# Tuning a nanobody against a Bacillus thuringiensis helix-turn-helix protein

The target is a helix-turn-helix domain-containing protein from Bacillus thuringiensis.

Target sequence: MNIYEKSHKLSDSEFKRLIGVQRDTFEEMLQILRKAYAYIHQSRGRKSKLLIEEMLFVTLKYLRQYPTMKELAFEYNVAESTIHRTITWVEDILIRSRKFTLPSRKALVQSNSSIEYV

Starting nanobody, numbered sequentially along its chain: EVQLVESGGGLVRAGGSLRLSCAASLRDPSRIIFTMGWFRQDPGKEREFVAAINMIDGDTSYPDSVKGRFTISKDNARNAVYLQMNNLKPEDTAVYYCAVSWVYSTKAEEYAYWGQGTQVTVSS

Backbone model:
């Protein structure tokens, strides 16, 4: 059972405490990422080593807890460069959608940060 | 690095319909177009927002002046959008421009690439 399937056993309060966003927001982010991925890969054969939901979990964990990319790479059994590219891509798509506000590094350092929504 | 080709303009009587088309050609097929939109312009006036569609999720935006009469739709496989214009009025007469943005937006200044425009003329 992957981390996304496990998350369905959490209450909405537990989900927000663990992931840092409300479940409904996570699901909206996930749908946008899935559609963006499909748009890019309609005629291409290249596939990510991570599931789209894993890409989102990795990114949100990074933004909330600032684990090293090596720790994330070990946890997800992928190269560290894969983690870096994953976080960059997810952030880019979410920012360009104009539907979410992601915390900056400075904001995360100065507060117990959460991801805000627009 | 994005080229836009509009079509479908012409002359129509008030109350009639037209369907505009716009296809985008990207040099880098890995780039994501977030928004395709339509703007229109009368001579001597600023461009007016007409319609936009989020190419990712299909969300649409319209100003009140066209809401209910105009419908934007997309075809991601072709990087194309269409503007169905129904119940046309003489005040809809303008040059219609297709445009592309790298972010979701209804603001002309945030669109990076523009078509040459297609004339729509609505006679009374």
């Amino acid at each position: 059972m992957n981390i996304y399937e496990k998350s369905h056993k959490l209450s909405d309060s537990e989900f927000k405490r663990l992931i840092g966003v409300q479940r409904d927001t996570f699901e909206e982010m996930l749908q946008i990422l899935r559609k963006a991925y499909a748009y890019i890969h309609q005629s291409r054969g290249r596939k990510s080593k991570l599931l789209i939901e894993e890409m989102l979990f990795v990114t949100l964990k990074y933004l909330r807890q600032y684990p090293t990319m090596k720790e994330l790479a070990f946890e997800y059994n992928v190269a560290e460069s894969t983690i870096h590219r994953t976080i960059t891509w997810v952030e880019d798509i979410l920012i360009r959608s104009r539907k979410f506000t992601l915390p900056s590094r400075k904001a995360l350092v100065q507060s117990n940060s959460s991801i805000e929504y627009v | 690095e994005v080229q836009l080709v509009e079509s479908g303009g012409g002359l129509v009587r008030a109350g009639g319909s037209l369907r505009l088309s716009c296809a985008a050609s990207l040099r880098d097929p890995s780039r994501i177009i977030f928004t395709m939109g339509w703007f229109r312009q009368d001579p001597g006036k600023e461009r007016e927002f007409v319609a936009a569609i989020n190419m990712i999720d299909g969300d649409t935006s319209y100003p009140d002046s066209v809401k209910g009469r105009f419908t934007i739709s997309k075809d991601n496989a072709r990087n194309a959008v269409y503007l169905q214009m129904n119940n046309l009025k003489p005040e809809d007469t303008a040059v219609y421009y297709c445009a592309v943005s790298w972010v979701y937006s209804t603001k002309a200044e945030e669109y990076a690439y523009w078509g040459q425009g297609t004339q729509v003329t609505v006679s009374s």

Every structure and binding outcome here comes from computation, and nothing has been measured.

## Trial 1: I to V at position 56

The binder's I56, in CDR2, rests against K35, A36 and Y39 on a target helix. Replacing it with V gives a predicted gain, and this variant becomes the template, the best design so far, on which further replacements are made.

V56 keeps the target's K35 and A36 but lets go of Y39 in this model. The shorter branched side chain may fit more comfortably against the helix.

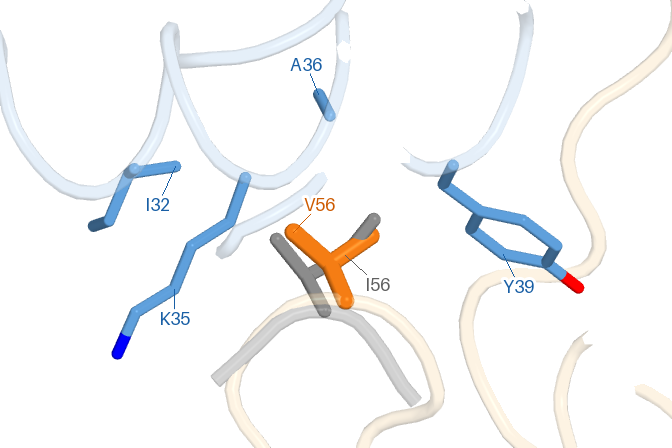
I to V at position 56 near target K35, A36 and Y39, with the old side chain gray, the new one orange and target residues blue. Only one of the repeated predictions is pictured each time, with dashes for its possible hydrogen bonds; the text counts only contacts that most of the models share.

## Trial 2: W to Q at position 102

In CDR3, W102 makes a backbone hydrogen bond with the target's R96. With Q here, computed binding goes down sharply, so the template keeps W.

The variant cannot be placed on the target with confidence. A backbone bond alone does not explain this; perhaps the large ring supports the shape of CDR3.

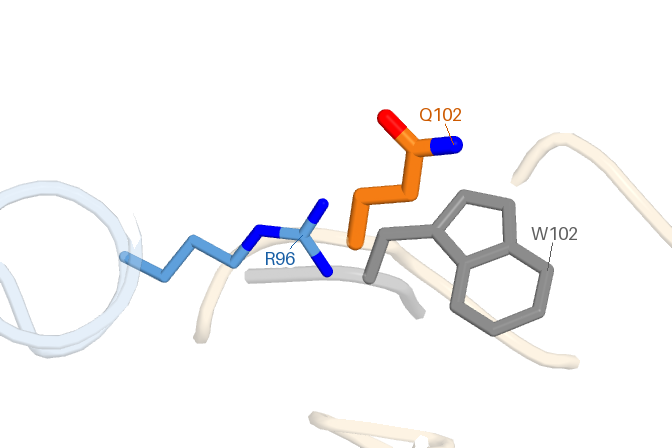
W to Q at position 102, beside target R96.

## Trial 3: D to F at position 59

D59 in CDR2 forms a salt bridge with K99, in a target loop. The F variant is predicted to bind more weakly and is set aside.

F59 only grazes that lysine. A bulky hydrophobic ring is probably ill suited to a polar edge that offers little surface to bury it.

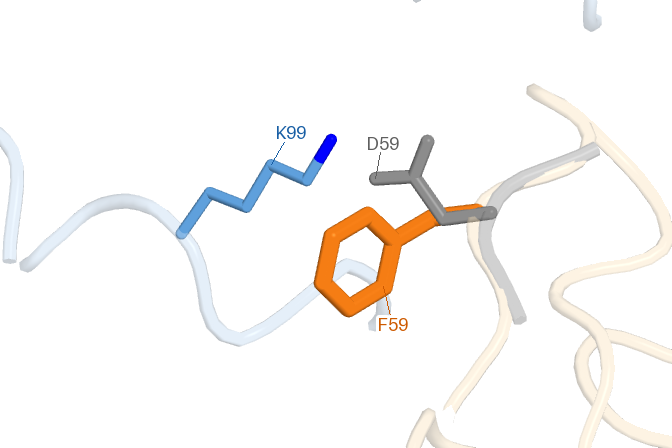
D to F at position 59, beside target K99.

## Trial 4: I to F at position 32 and Y to A at position 104

The binder's I32, in CDR1, lies against target Y39 and I40 and has a backbone hydrogen bond to R96. Y104 in CDR3 pairs backbone to backbone with target R96 and has another backbone hydrogen bond to R98. Together the replacements are expected to help, and both enter the template.

All these hydrogen bonds persist. F32 extends its packing to target I93 and R96, while A104 settles against S97 and R98. The ring may fill the space between the target's helices better, and the small A may let CDR3 sit closer, but neither can be credited alone.

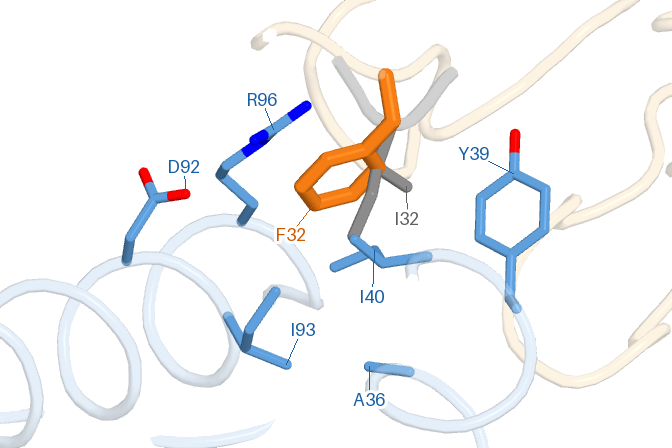
I to F at position 32, among target Y39, I40, I93 and R96.

## Trial 5: D to R at position 57

D57 in CDR2 is salt-bridged to the target's K99. Reversing its charge with R brings a large predicted loss, and D stays.

No reliable pose emerges. A long, positive side chain is probably unwelcome near the target's positive K35 and K99.

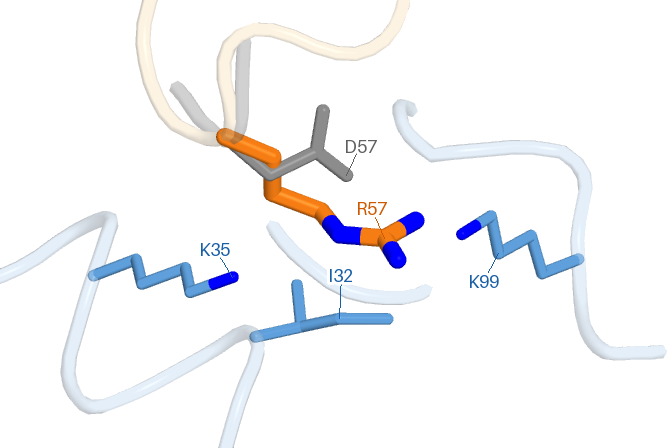
D to R at position 57, overlaid on the template's pose near target I32, K35 and K99.

## Trial 6: V to D at position 103

V103 in CDR3 leans on the target's R96 and R98. Computed binding is about the same with D, so the template is unchanged.

D103 retains both contacts and adds a salt bridge to R98, but the binder's A104 loses its backbone hydrogen bond to that arginine. The two effects may cancel, which is why a replacement's neighbors are worth checking.

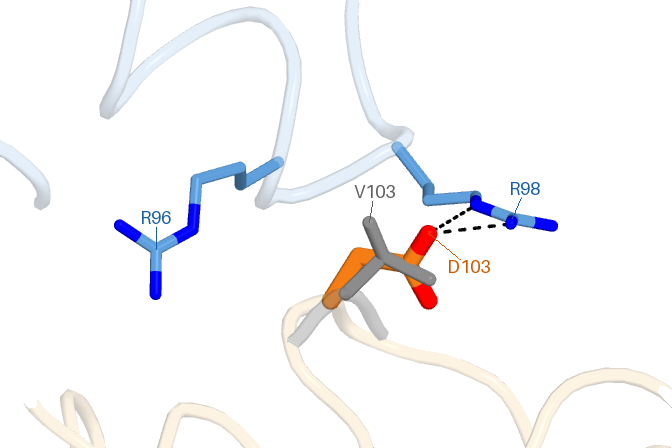
V to D at position 103, with target R96 and R98.

## Trial 7: S to V at position 105

S105 in CDR3 has no consistent contact with the target. The V variant is predicted to bind more tightly and becomes the template.

V105 has no consistent contact either, so the interface does not explain the gain. Its branched side chain might steady the loop that carries binder positions 102 to 104.

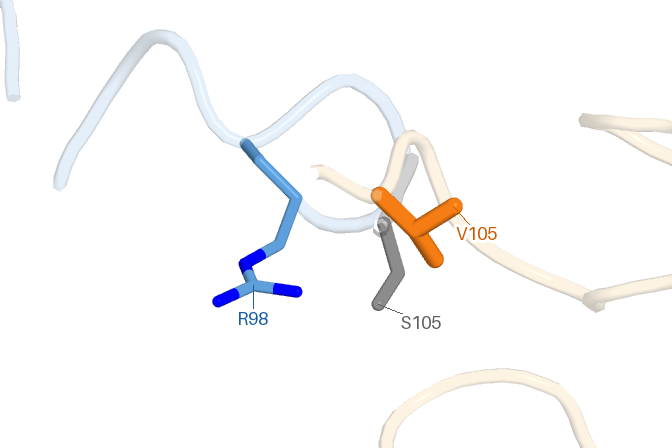
S to V at position 105, with target R96's neighbor R98.

## Trial 8: F to Q at position 34

F34 in CDR1 sits against the target's R96 and S97. Q is expected to hurt badly, and F is retained.

The nanobody adopts a different pose, with Q34 hydrogen-bonding to target K61 and E75. The ring likely helps anchor the original arrangement, and polar bonds elsewhere do not appear to compensate.

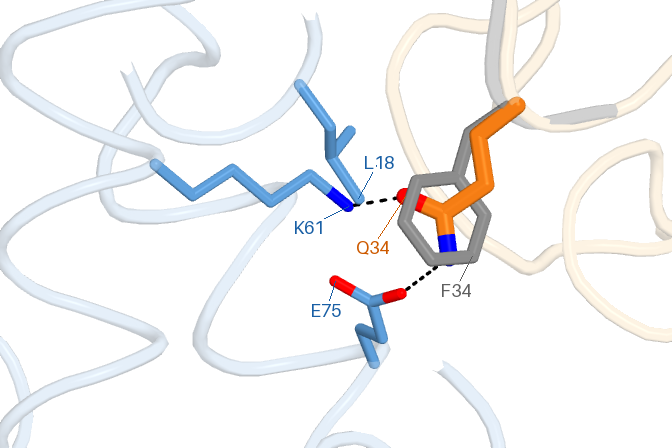
F to Q at position 34, with the template overlaid on the variant's pose near target L18, K61 and E75.

## Trial 9: I to Y at position 33 and A to S at position 104

I33 in CDR1 has a backbone hydrogen bond to target Y39. The binder's A104 touches target S97 and R98 and makes backbone bonds to R96 and R98. The pair produces a large predicted loss, and neither replacement is kept.

The prediction settles on no trustworthy pose. A bulky Y might distort CDR1, or a polar S might disturb CDR3; this trial cannot separate them.

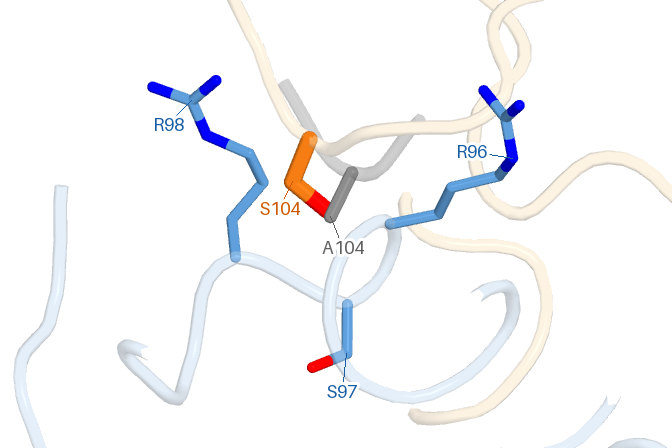
A to S at position 104, with target R96, S97 and R98.

## Trial 10: A to W at position 104

Here A104, lying along the target's R96 to R98, is replaced alone. Computed binding holds roughly level with W, and the template keeps A.

W104 preserves the backbone pairing with target R96 and the packing against S97 and R98, though the hydrogen bond to R98 disappears. The position seems to work largely through its backbone, leaving room for very different sizes.

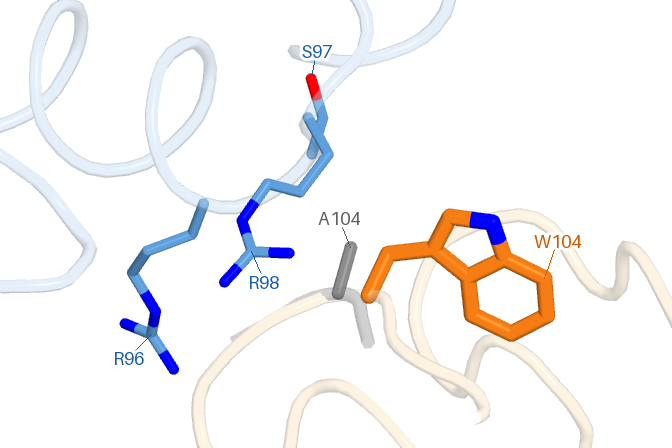
A to W at position 104, with the template overlaid on the variant's pose near target R96, S97 and R98.

## Trial 11: I to P at position 33 and D to I at position 57

The binder's I33 has its backbone bond to target Y39, while D57 in the current template only brushes target K35 and K99. The combination makes little difference to predicted binding and is not carried forward.

P33, which has no backbone NH, loses the bond and just skims target Y39 and R96. The binder's V56 also loses a contact with Y39 that it has in this template. Meanwhile, I57 meets the target's I32, a hydrophobic contact that may offset those losses.

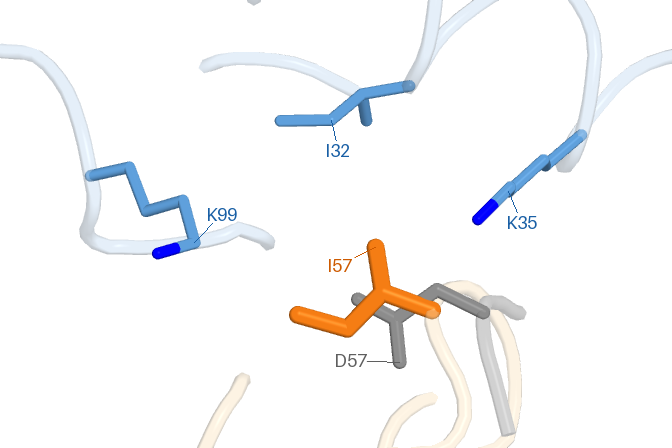
D to I at position 57, near target I32, K35 and K99.

## Trial 12: D to E at position 59

In this template, the binder's D59 no longer contacts the target consistently. Lengthening it to E yields neither a clear predicted gain nor a loss, so D remains.

E59 reaches target K99 and forms a salt bridge. Such a pair may be worth little where water competes for both charges and two flexible side chains must be held still.

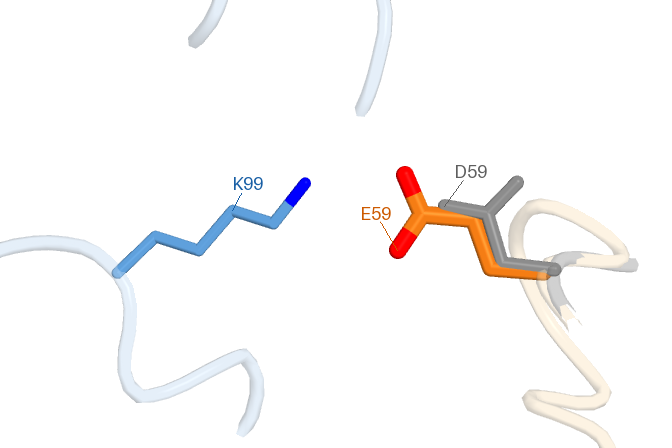
D to E at position 59, beside target K99.

## Trial 13: R to K at position 31 and A to W at position 104

R31 in CDR1 makes no lasting target contact, and the binder's A104 lines target R96, S97 and R98. The double variant is predicted to bind about as well as the template, which stands.

K31 is likewise unengaged. W104 again keeps the packing and the backbone pairing while losing the hydrogen bond to target R98. Comparison with trial 10 suggests that swapping one positive residue for another at position 31 matters little.

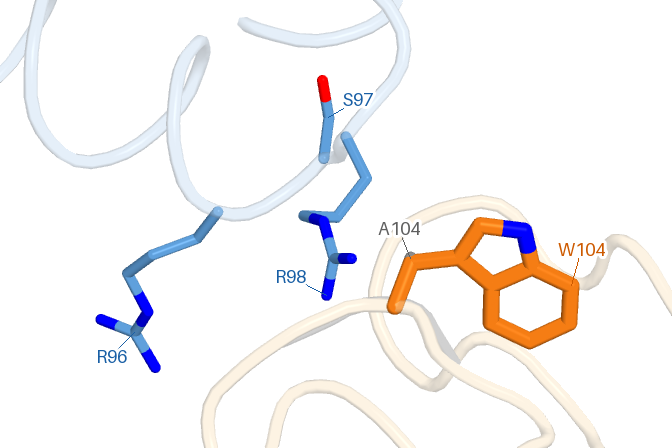
A to W at position 104, alongside target R96, S97 and R98.

## Trial 14: F to E at position 32

The binder's F32 nestles among target Y39, I40, I93 and R96, with a backbone hydrogen bond to R96. With E, computed binding goes down steeply, and F stays.

No dependable pose is found. Although the target's R96 is positive, the patch is largely hydrophobic, and a carboxylate probably gives up packing while being costly to bury.

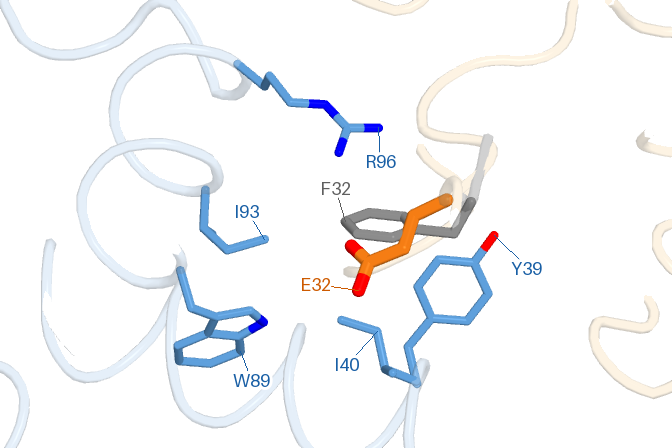
F to E at position 32, overlaid on the template's pose among target Y39, I40, I93 and R96.

## Trial 15: D to R at position 57

This replacement recurs on the template carrying V105, where D57 touches target K35 and K99 only lightly. It is predicted to bind far more weakly and is discarded.

Again the nanobody cannot be placed reliably. With no salt bridge to lose this time, the likelier cause is the charge or bulk of R near the target's lysines.

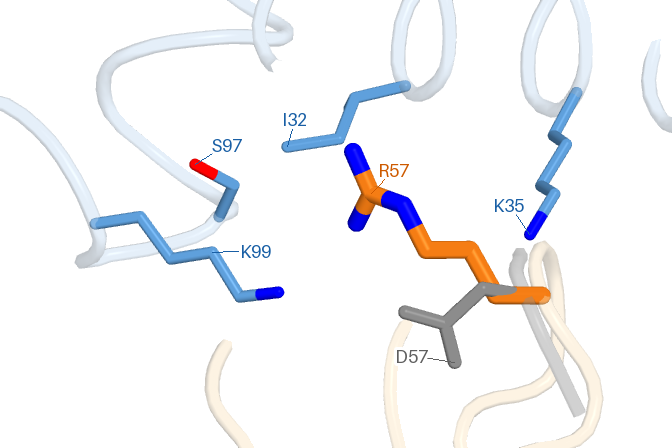
D to R at position 57, overlaid on the template's pose near target I32, K35, S97 and K99.

## The resulting design

The best design is the template from trial 7. It carries I to F at position 32, I to V at position 56, Y to A at position 104 and S to V at position 105. It is predicted to bind far more tightly than the starting nanobody, with moderate confidence in the modelled interface.

Final sequence: EVQLVESGGGLVRAGGSLRLSCAASLRDPSRFIFTMGWFRQDPGKEREFVAAINMVDGDTSYPDSVKGRFTISKDNARNAVYLQMNNLKPEDTAVYYCAVSWVAVTKAEEYAYWGQGTQVTVSS

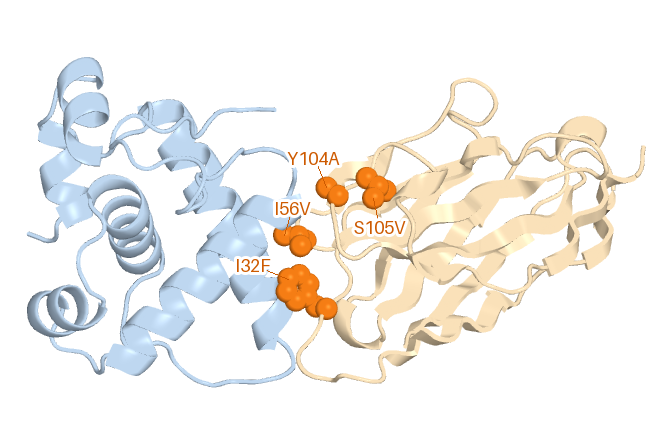
The final complex, with the target pale blue, the binder pale orange and side chains that differ from the start as orange spheres.

## What this target wants from a binder

The predictions favor aromatic residues in CDR1: F32 spanning the target's Y39, I40, I93 and R96, and F34 against R96 and S97. In CDR2 they favor a compact V56 on the helix bearing target K35, A36 and Y39. The binder's M55 and N76 also touch Y39, and its E110 pairs with target R98, but these three are untested.

In CDR3, the models favor backbone hydrogen bonds to target R96, with W at position 102. Position 103 accepts V or D, and position 104 accepts A or W. V is preferred to S at position 105, apparently for an indirect reason.

The predictions argue against E at binder position 32, Q at 34 or 102, R at 57, F at 59, and the combination of Y33 with S104. Added salt bridges to the target's R98 or K99 bring no clear predicted gain, so preserving the aromatic packing and backbone pairing comes first.